Q: The target is a PLAT domain-containing protein from Myxococcaceae, possibly a single domain of it: MNTTHNPHTYSRRFLAAFTATLAVAMLVMTPGKAHAMDGDREVTHLRVRVVTGSDDLRKASNAFAEFSYTVTINNQVSHHSISQNLNNGANWPNGSTRTVEIALPLGVLYGNMREFAIRFQSGQSNPFETGDNWNLNDIRVTAILDDGTEAIIVQDSGNPYHRFKSDVNTRRAWVL

The starting minibinder is: MPTALDLVEAQHKILQRQPGRYAGDPEGLREALRERVRSFIKNYTFADPETAKISDEELEEALDEVIRRI

A model of the two together, with the target as the first chain:
């Protein structure tokens, strides 16, 4: 068992030729990598789970999920993205957990996912309110494949992991 | 520029990851491929507007070819 590598996922993980560097760094592939996902499987949905910290997401504000991927047809690569409002006019209170599923366009392959991001758009209910800020404590994004298989593609946590402000730090992105 | 055949072949390759789903059902496969290619064209048009000009006749000819190969 040792040297299975998937060229489609090679750029998103530690490059560890176990046999070539036994003495220095078995850059140990995490246990999850032992179940390498087939890059040619179709991803049908993303499940986005978010925990809000000690600064809530107001109703007037928006949290957008942004997702980009590539498509290769006849050796020609095109770049695509989608965006979806996660809160849809809802307040996300301090400490709350929210889970939103995003249906993907047909033809998104696991190995062709490129970037996931949260973009915060501060809102005000009247001109005398201050701009909204939002603390993101935890995020987990799970790719759901066409056979129901699940793979975590984003997972981070903190207190907060990221503080979105009305005028700075409005976007947080993960390379997939 | 992708042809209708390129698009049908790309969708067929994806569905082949589910061996047996369309076994003995070439008409079901044909219909699934047609629907997938039509949906794909809508999403792909932002990247390549020329794909929106693939005619229904071109799509049906491509479907004929791919189904015939099976």
């Amino acid at each position: 068992m040792n040297t299975t590598h998937n060229p489609h996922t090679y750029s998103r993980r530690f490059l560890a030729a176990f046999t070539a560097t036994l003495a220095v760094a078995m850059l140990v592939m995490t246990p999850g990598k032992a179940h390498a996902m087939d890059g040619d499987r179709e991803v049908t949905h993303l499940r986005v789970r978010v925990v809000t910290g000690s600064d809530d997401l107001r109703k007037a504000s928006n949290a957008f999920a942004e997702f980009s991927y590539t498509v290769t047809i006849n050796n020609q690569v095109s770049h695509h993205s989608i965006s979806q409002n996660l809160n849809n006019g809802a307040n996300w209170p301090n400490g709350s957990t929210r889970t939103v599923e995003i249906a993907l366009p047909l033809g998104v392959l696991y190995g062709n996912m490129r970037e996931f991001a949260i973009r915060f758009q501060s809102g005000q209910s009247n001109p005398f309110e201050t701009g909204d800020n939002w603390n993101l404590n935890d995020i987990r994004v799970t790719a759901i494949l066409d056979d129901g298989t699940e793979a975590i593609i984003v997972q981070d946590s903190g207190n907060p992991y990221h503080r979105f402000k009305s005028d700075v730090n409005t976007r947080r992105a993960w390379v997939l | 520029m992708p042809t209708a055949l390129d698009l049908v072949e790309a969708q067929h390759k994806i569905l082949q990851r589910q061996p047996g789903r369309y076994a003995g059902d070439p008409e079901g496969l044909r219909e699934a491929l047609r629907e997938r290619v039509r949906s794909f064209i809508k999403n792909y048009t932002f990247a390549d507007p020329e794909t929106a000009k693939i005619s229904d006749e071109e799509l049906e000819e491509a479907l004929d070819e791919v189904i015939r190969r099976i």

A: All structures and binding changes here are computed predictions, not measurements.

Q: What is the expected binding outcome of p.Arg17Phe, relative to the starting design as the reference?

A: Likely impaired. Arg17, in the binder's first helix, forms a salt bridge with target Asp38 and meets target Arg41 through packing and a backbone hydrogen bond. Phenylalanine lies against target Asp40 and Arg41 but makes neither polar link, and binder Asp6 loses contact with target Asn74. A neutral ring seems a poor trade for a charge pair at this loop.

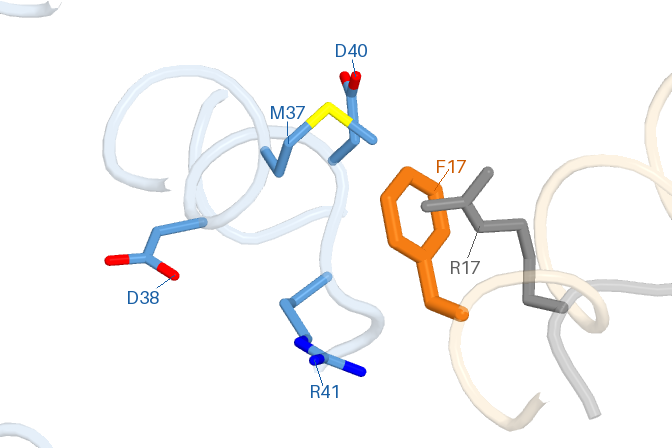
The p.Arg17Phe substitution near target Asp38, Asp40 and Arg41, with the old side chain gray, the new one orange and target residues blue. Each close-up shows one of several predicted models, with close polar atoms joined by dashes; the text counts only contacts that most of the models share.

Q: Predict the consequence of p.Arg36Val for target engagement.

A: Probably much weaker engagement. From the binder's second helix, Arg36 pairs with target Glu42 and rests against target Leu106. The variant has no reliably predicted binding position, so its contacts are unknown, but a short, uncharged valine could not supply that salt bridge.

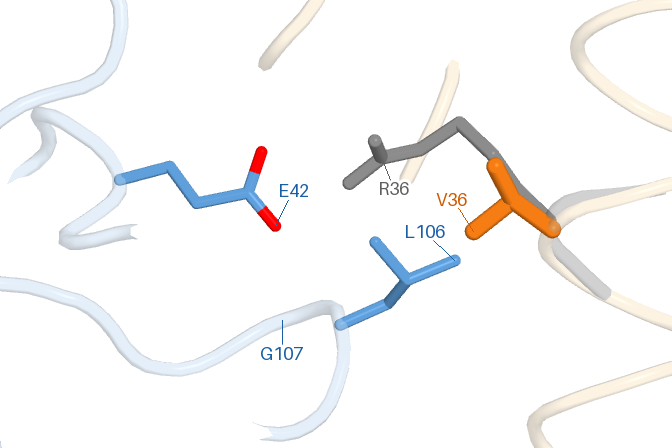
The p.Arg36Val variant laid onto the reference pose, beside target Glu42 and Leu106.

Q: Is the interaction likely to be reinforced by p.Asp6Tyr?

A: No, likely severely undermined. Asp6, early in the binder's first helix, sits against target Asn74. With tyrosine, the prediction settles on no convincing complex. A bulky ring may be hard to accommodate where a small acidic group met this polar loop residue.

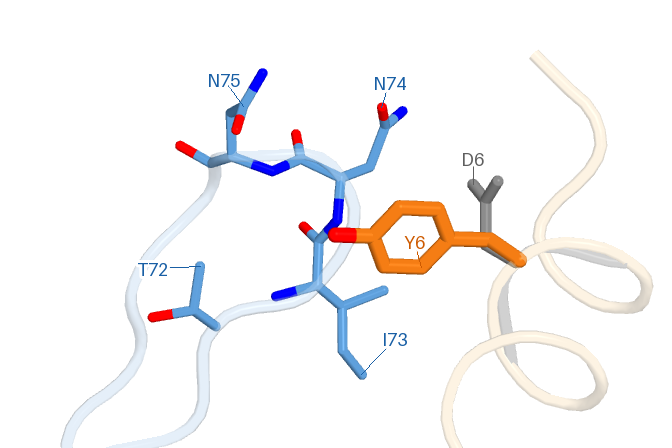
The p.Asp6Tyr variant laid onto the reference pose, near target Ile73 and Asn74.

Q: Would p.Tyr44Lys be expected to raise or lower binding?

A: Lower it sharply, most likely. Tyr44, in the binder's second helix, covers Val71, Ser78 and His80 on the target's strands. The lysine variant cannot be placed with confidence. A flexible, charged chain is presumably a poor substitute for a broad ring on this surface.

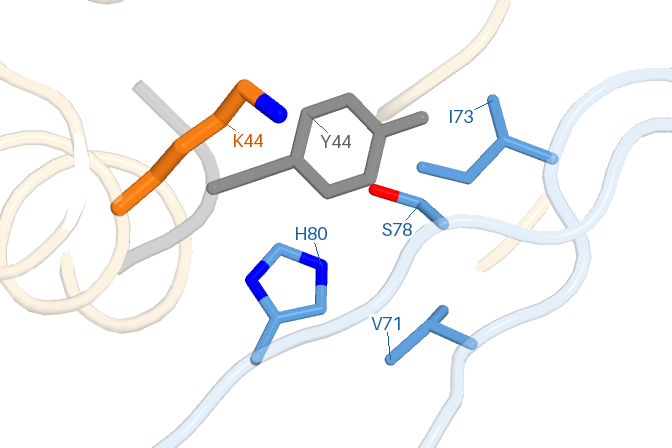
The p.Tyr44Lys substitution with target Val71, Ile73, Ser78 and His80.

Q: Report the expected binding outcome of p.Phe40Val.

A: Likely greatly impaired. Phe40, a helical turn before Tyr44 in the binder, nestles against target Val71 and Ile73. No trustworthy arrangement emerges with valine. It is also hydrophobic, which suggests that this position needs the ring's size or shape as well.

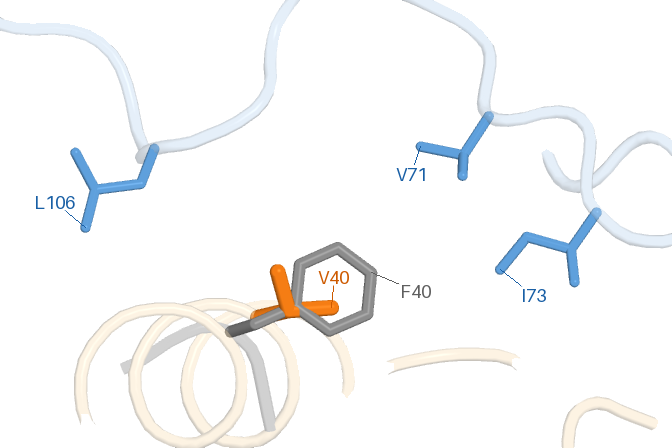
The p.Phe40Val substitution with target Val71, Ile73 and Leu106.

Q: What does p.Ala47Gln do to predicted engagement?

A: Probably nothing appreciable. Ala47, farther along the binder's second helix, only grazes target His80, and glutamine finds no lasting partner. There appears to be little to lose here and nothing gained, so alanine stays.

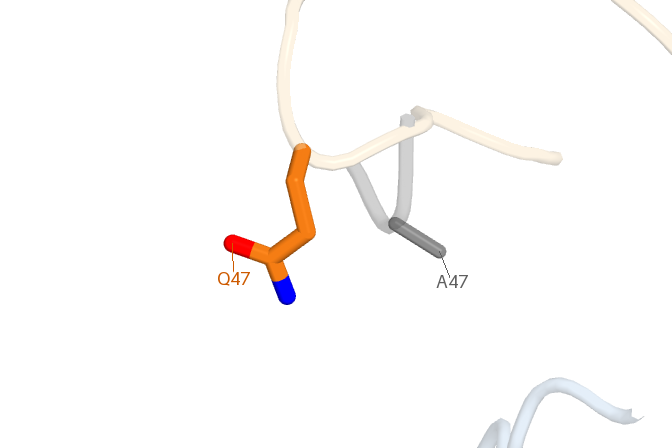
The p.Ala47Gln substitution, with the old binder laid onto the new pose and no target residue close enough to draw.

Q: Is p.Met1Tyr likely to reinforce the interaction?

A: No, it is likely left as is. Neither residue holds a consistent target contact from the binder's N-terminus. The binder does shift, bringing its Arg17 against target Asp40 and letting its Tyr44 hydrogen-bond to target Tyr69, but these additions bring no clear predicted benefit. The starting design remains the reference.

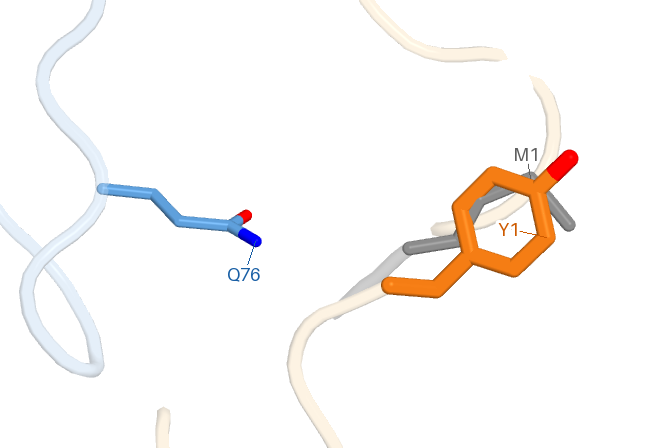
The p.Met1Tyr substitution with target Gln76.

Q: Would p.Arg36Lys be expected to raise or lower binding?

A: Lower it substantially, most likely. Lysine keeps the positive charge that binder Arg36 offers target Glu42, yet the variant has no dependable docked position. Taken with valine, this suggests that the site needs arginine's longer reach or its flat guanidinium group, which can donate several hydrogen bonds.

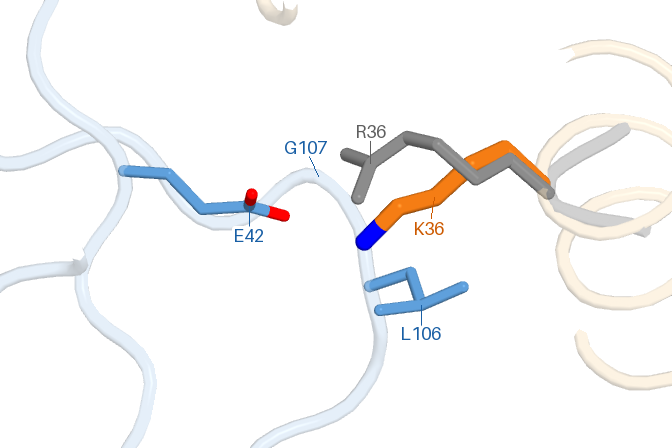
The p.Arg36Lys variant laid onto the reference pose, beside target Glu42 and Leu106.

Q: What binding outcome is expected for p.Tyr44Glu?

A: Likely impaired, though less drastically than with lysine. Glutamate touches and hydrogen-bonds to target His80 but gives up the tyrosine's contacts with target Val71 and Ser78. Binder Ile14 gains contact with target Gly107, and binder Arg17 with target Asp40, without making up the difference. Both replacements at position 44 point to the value of the ring's coverage.

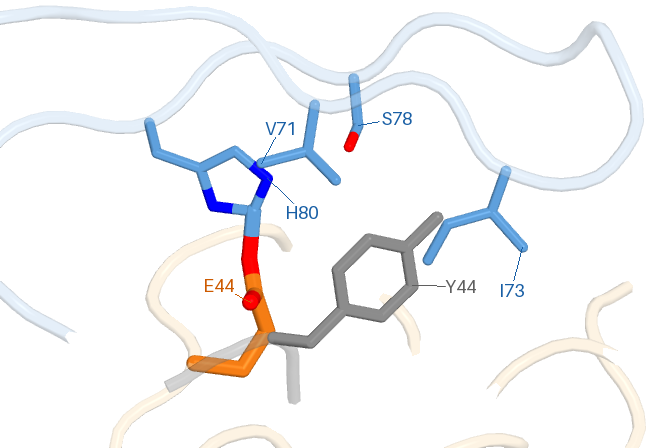
The p.Tyr44Glu substitution with target Val71, Ser78 and His80.

Q: Predict the consequence of p.Asp6Gln for engagement.

A: Probably weaker engagement. Glutamine still meets target Asn74, but the binder moves: its Ile14 reaches target Gly107 while its Tyr44 leaves target Val71. Glutamine and tyrosine are both larger than aspartate and uncharged, so either size or charge could explain the preference here.

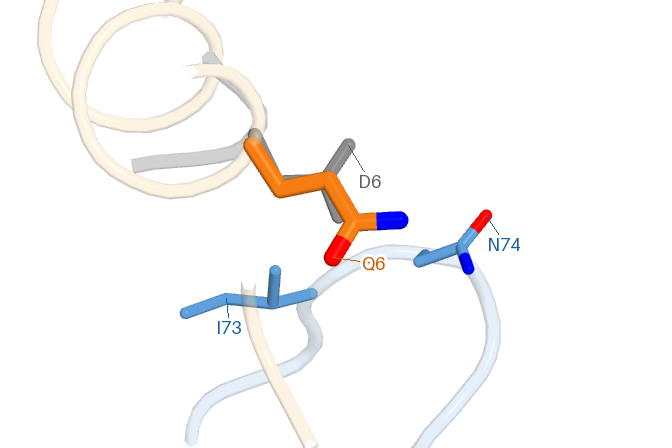
The p.Asp6Gln substitution with target Ile73 and Asn74.

Q: Is the interaction likely to be reinforced by p.Ala10Tyr?

A: Yes, likely strongly reinforced. Ala10, in the binder's first helix, only brushes target Ile73. Tyrosine reaches target Val71, Ile73 and Gly107, and hydrogen-bonds to the Gly107 backbone. It apparently fills space that alanine leaves open between the target's strand and loop.

Nearby, binder Asp6 trades simple contact with target Asn74 for a hydrogen bond, binder Ile14 meets target Gly107, and binder Arg17 meets target Asp40. This design becomes the reference.

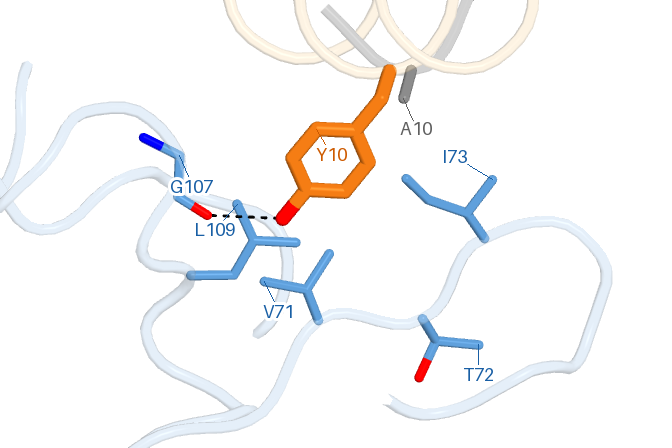
The p.Ala10Tyr substitution with target Val71, Ile73 and Gly107.

Q: Relative to that reference, would p.Tyr10Phe be expected to raise or lower binding?

A: Neither; it would likely leave binding about the same. Phenylalanine keeps the contacts with target Val71, Ile73 and Gly107 but lacks the hydroxyl for the hydrogen bond. Binder Asp6 also slips off target Ile73, and binder Ile14 off target Gly107, at little apparent cost. The ring therefore seems to provide most of the benefit at position 10. The reference keeps tyrosine.

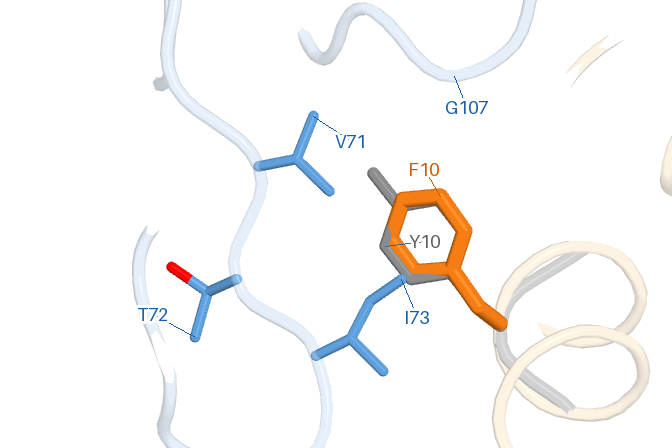
The p.Tyr10Phe substitution near target Val71, Ile73 and Gly107, with the old binder laid onto the new pose.

Q: Report the expected binding outcome of p.Arg36Lys with binder Tyr10 in place.

A: Likely impaired, though this time a complex can be modelled. Lysine stays against target Leu106 but does not form arginine's salt bridge with target Glu42. Binder Tyr44 gains target Ile73, while binder Ile14 loses target Gly107. Tyr10 may help hold the binder in position, but positive charge alone still appears insufficient at position 36.

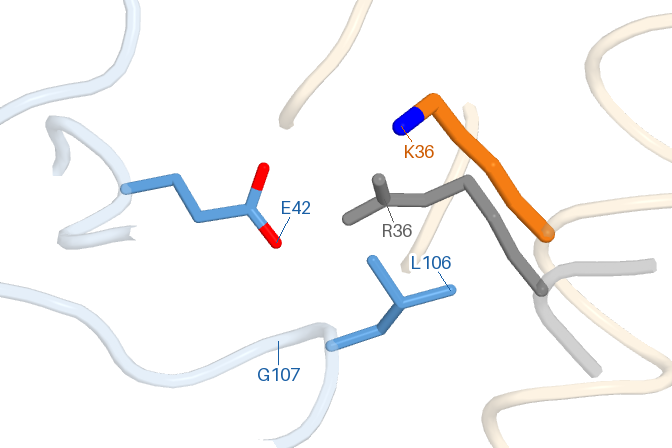
The p.Arg36Lys substitution in the Tyr10 design, with target Glu42 and Leu106.

Q: Predict the consequence of p.Leu7Phe for target engagement.

A: Probably stronger engagement. In the reference, Leu7 of the binder's first helix makes only glancing contact with target Ile73. Phenylalanine sits firmly against it, plausibly because the larger ring covers more of that hydrophobic side chain. The substitution joins Tyr10 in the new reference.

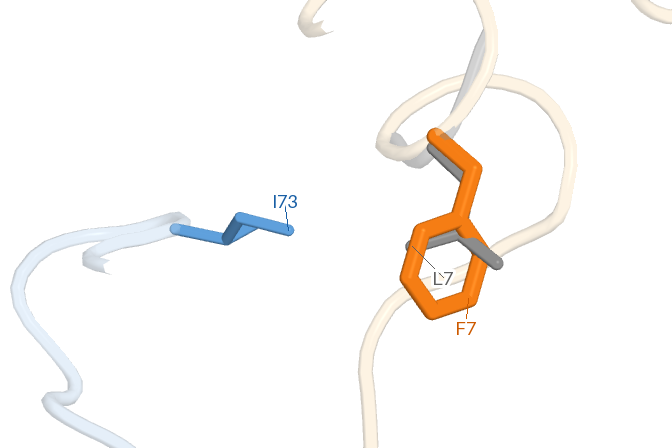
The p.Leu7Phe substitution with target Ile73.

Q: Is p.Ala47Val likely to reinforce the interaction?

A: No, it is likely left as is. Binder Ala47 skims target Ser78, His79 and His80. Valine makes fuller contact with His80, but binder Tyr44 loses target Val71, and the two changes may cancel. As with glutamine, a larger side chain here offers no predicted advantage, so alanine stays.

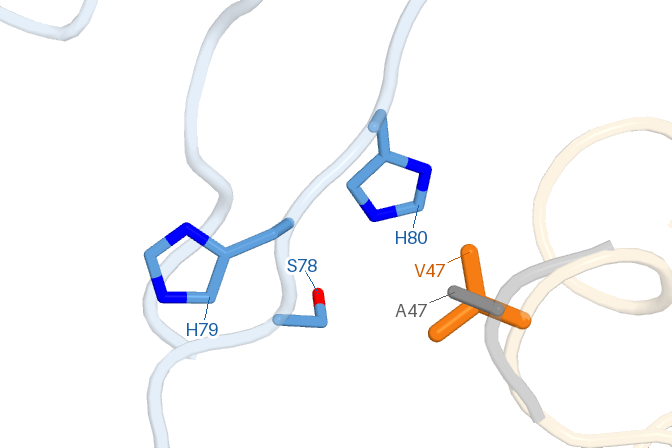
The p.Ala47Val substitution with target Ser78, His79 and His80.

Q: Which design is best overall?

A: The one carrying p.Leu7Phe + p.Ala10Tyr, which has a confidently modelled interface and is predicted to bind far better than the start. Its sequence is: MPTALDFVEYQHKILQRQPGRYAGDPEGLREALRERVRSFIKNYTFADPETAKISDEELEEALDEVIRRI

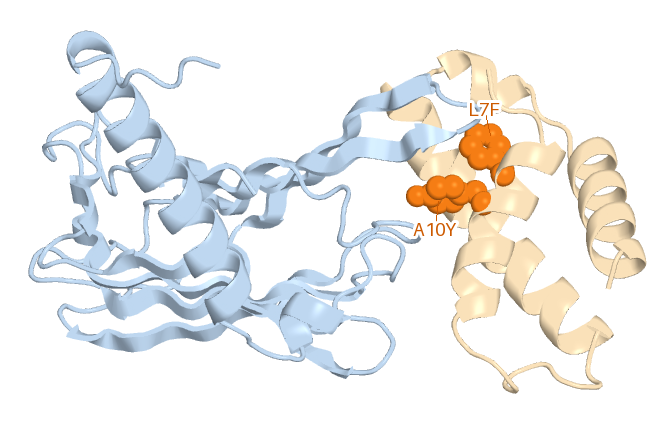
The whole final complex, with the target pale blue, the binder pale orange and the side chains of p.Leu7Phe + p.Ala10Tyr as orange spheres.

Q: What does this target want from a binder?

A: The predictions favor aromatic rings over the hydrophobic patch formed by target Val71, Ile73 and Leu106. Binder Phe7 covers Ile73, and Tyr10 spans Val71, Ile73 and Gly107, where phenylalanine serves about equally well. In the final design, binder Phe40 rests on Val71 and Leu106, while Tyr44 extends from Val71 to target Ser78 and His80, hydrogen-bonding to Ser78.

Around that patch, they favor arginines at binder positions 17 and 36, paired with target Asp38 and Glu42 respectively, and a short aspartate at position 6 facing target Asn74. Binder Ile14 also contacts target Glu42, Gly107 and Leu109, and binder Asn43 meets target Tyr69 and Pro105, though neither position is varied in these rounds.

The changes to avoid are shrinking binder Phe40, putting a charged residue in place of Tyr44, swapping Asp6 for a larger neutral residue, and giving up either salt bridge, even for lysine at position 36. The substitutions tried at binder positions 1 and 47 make little predicted difference.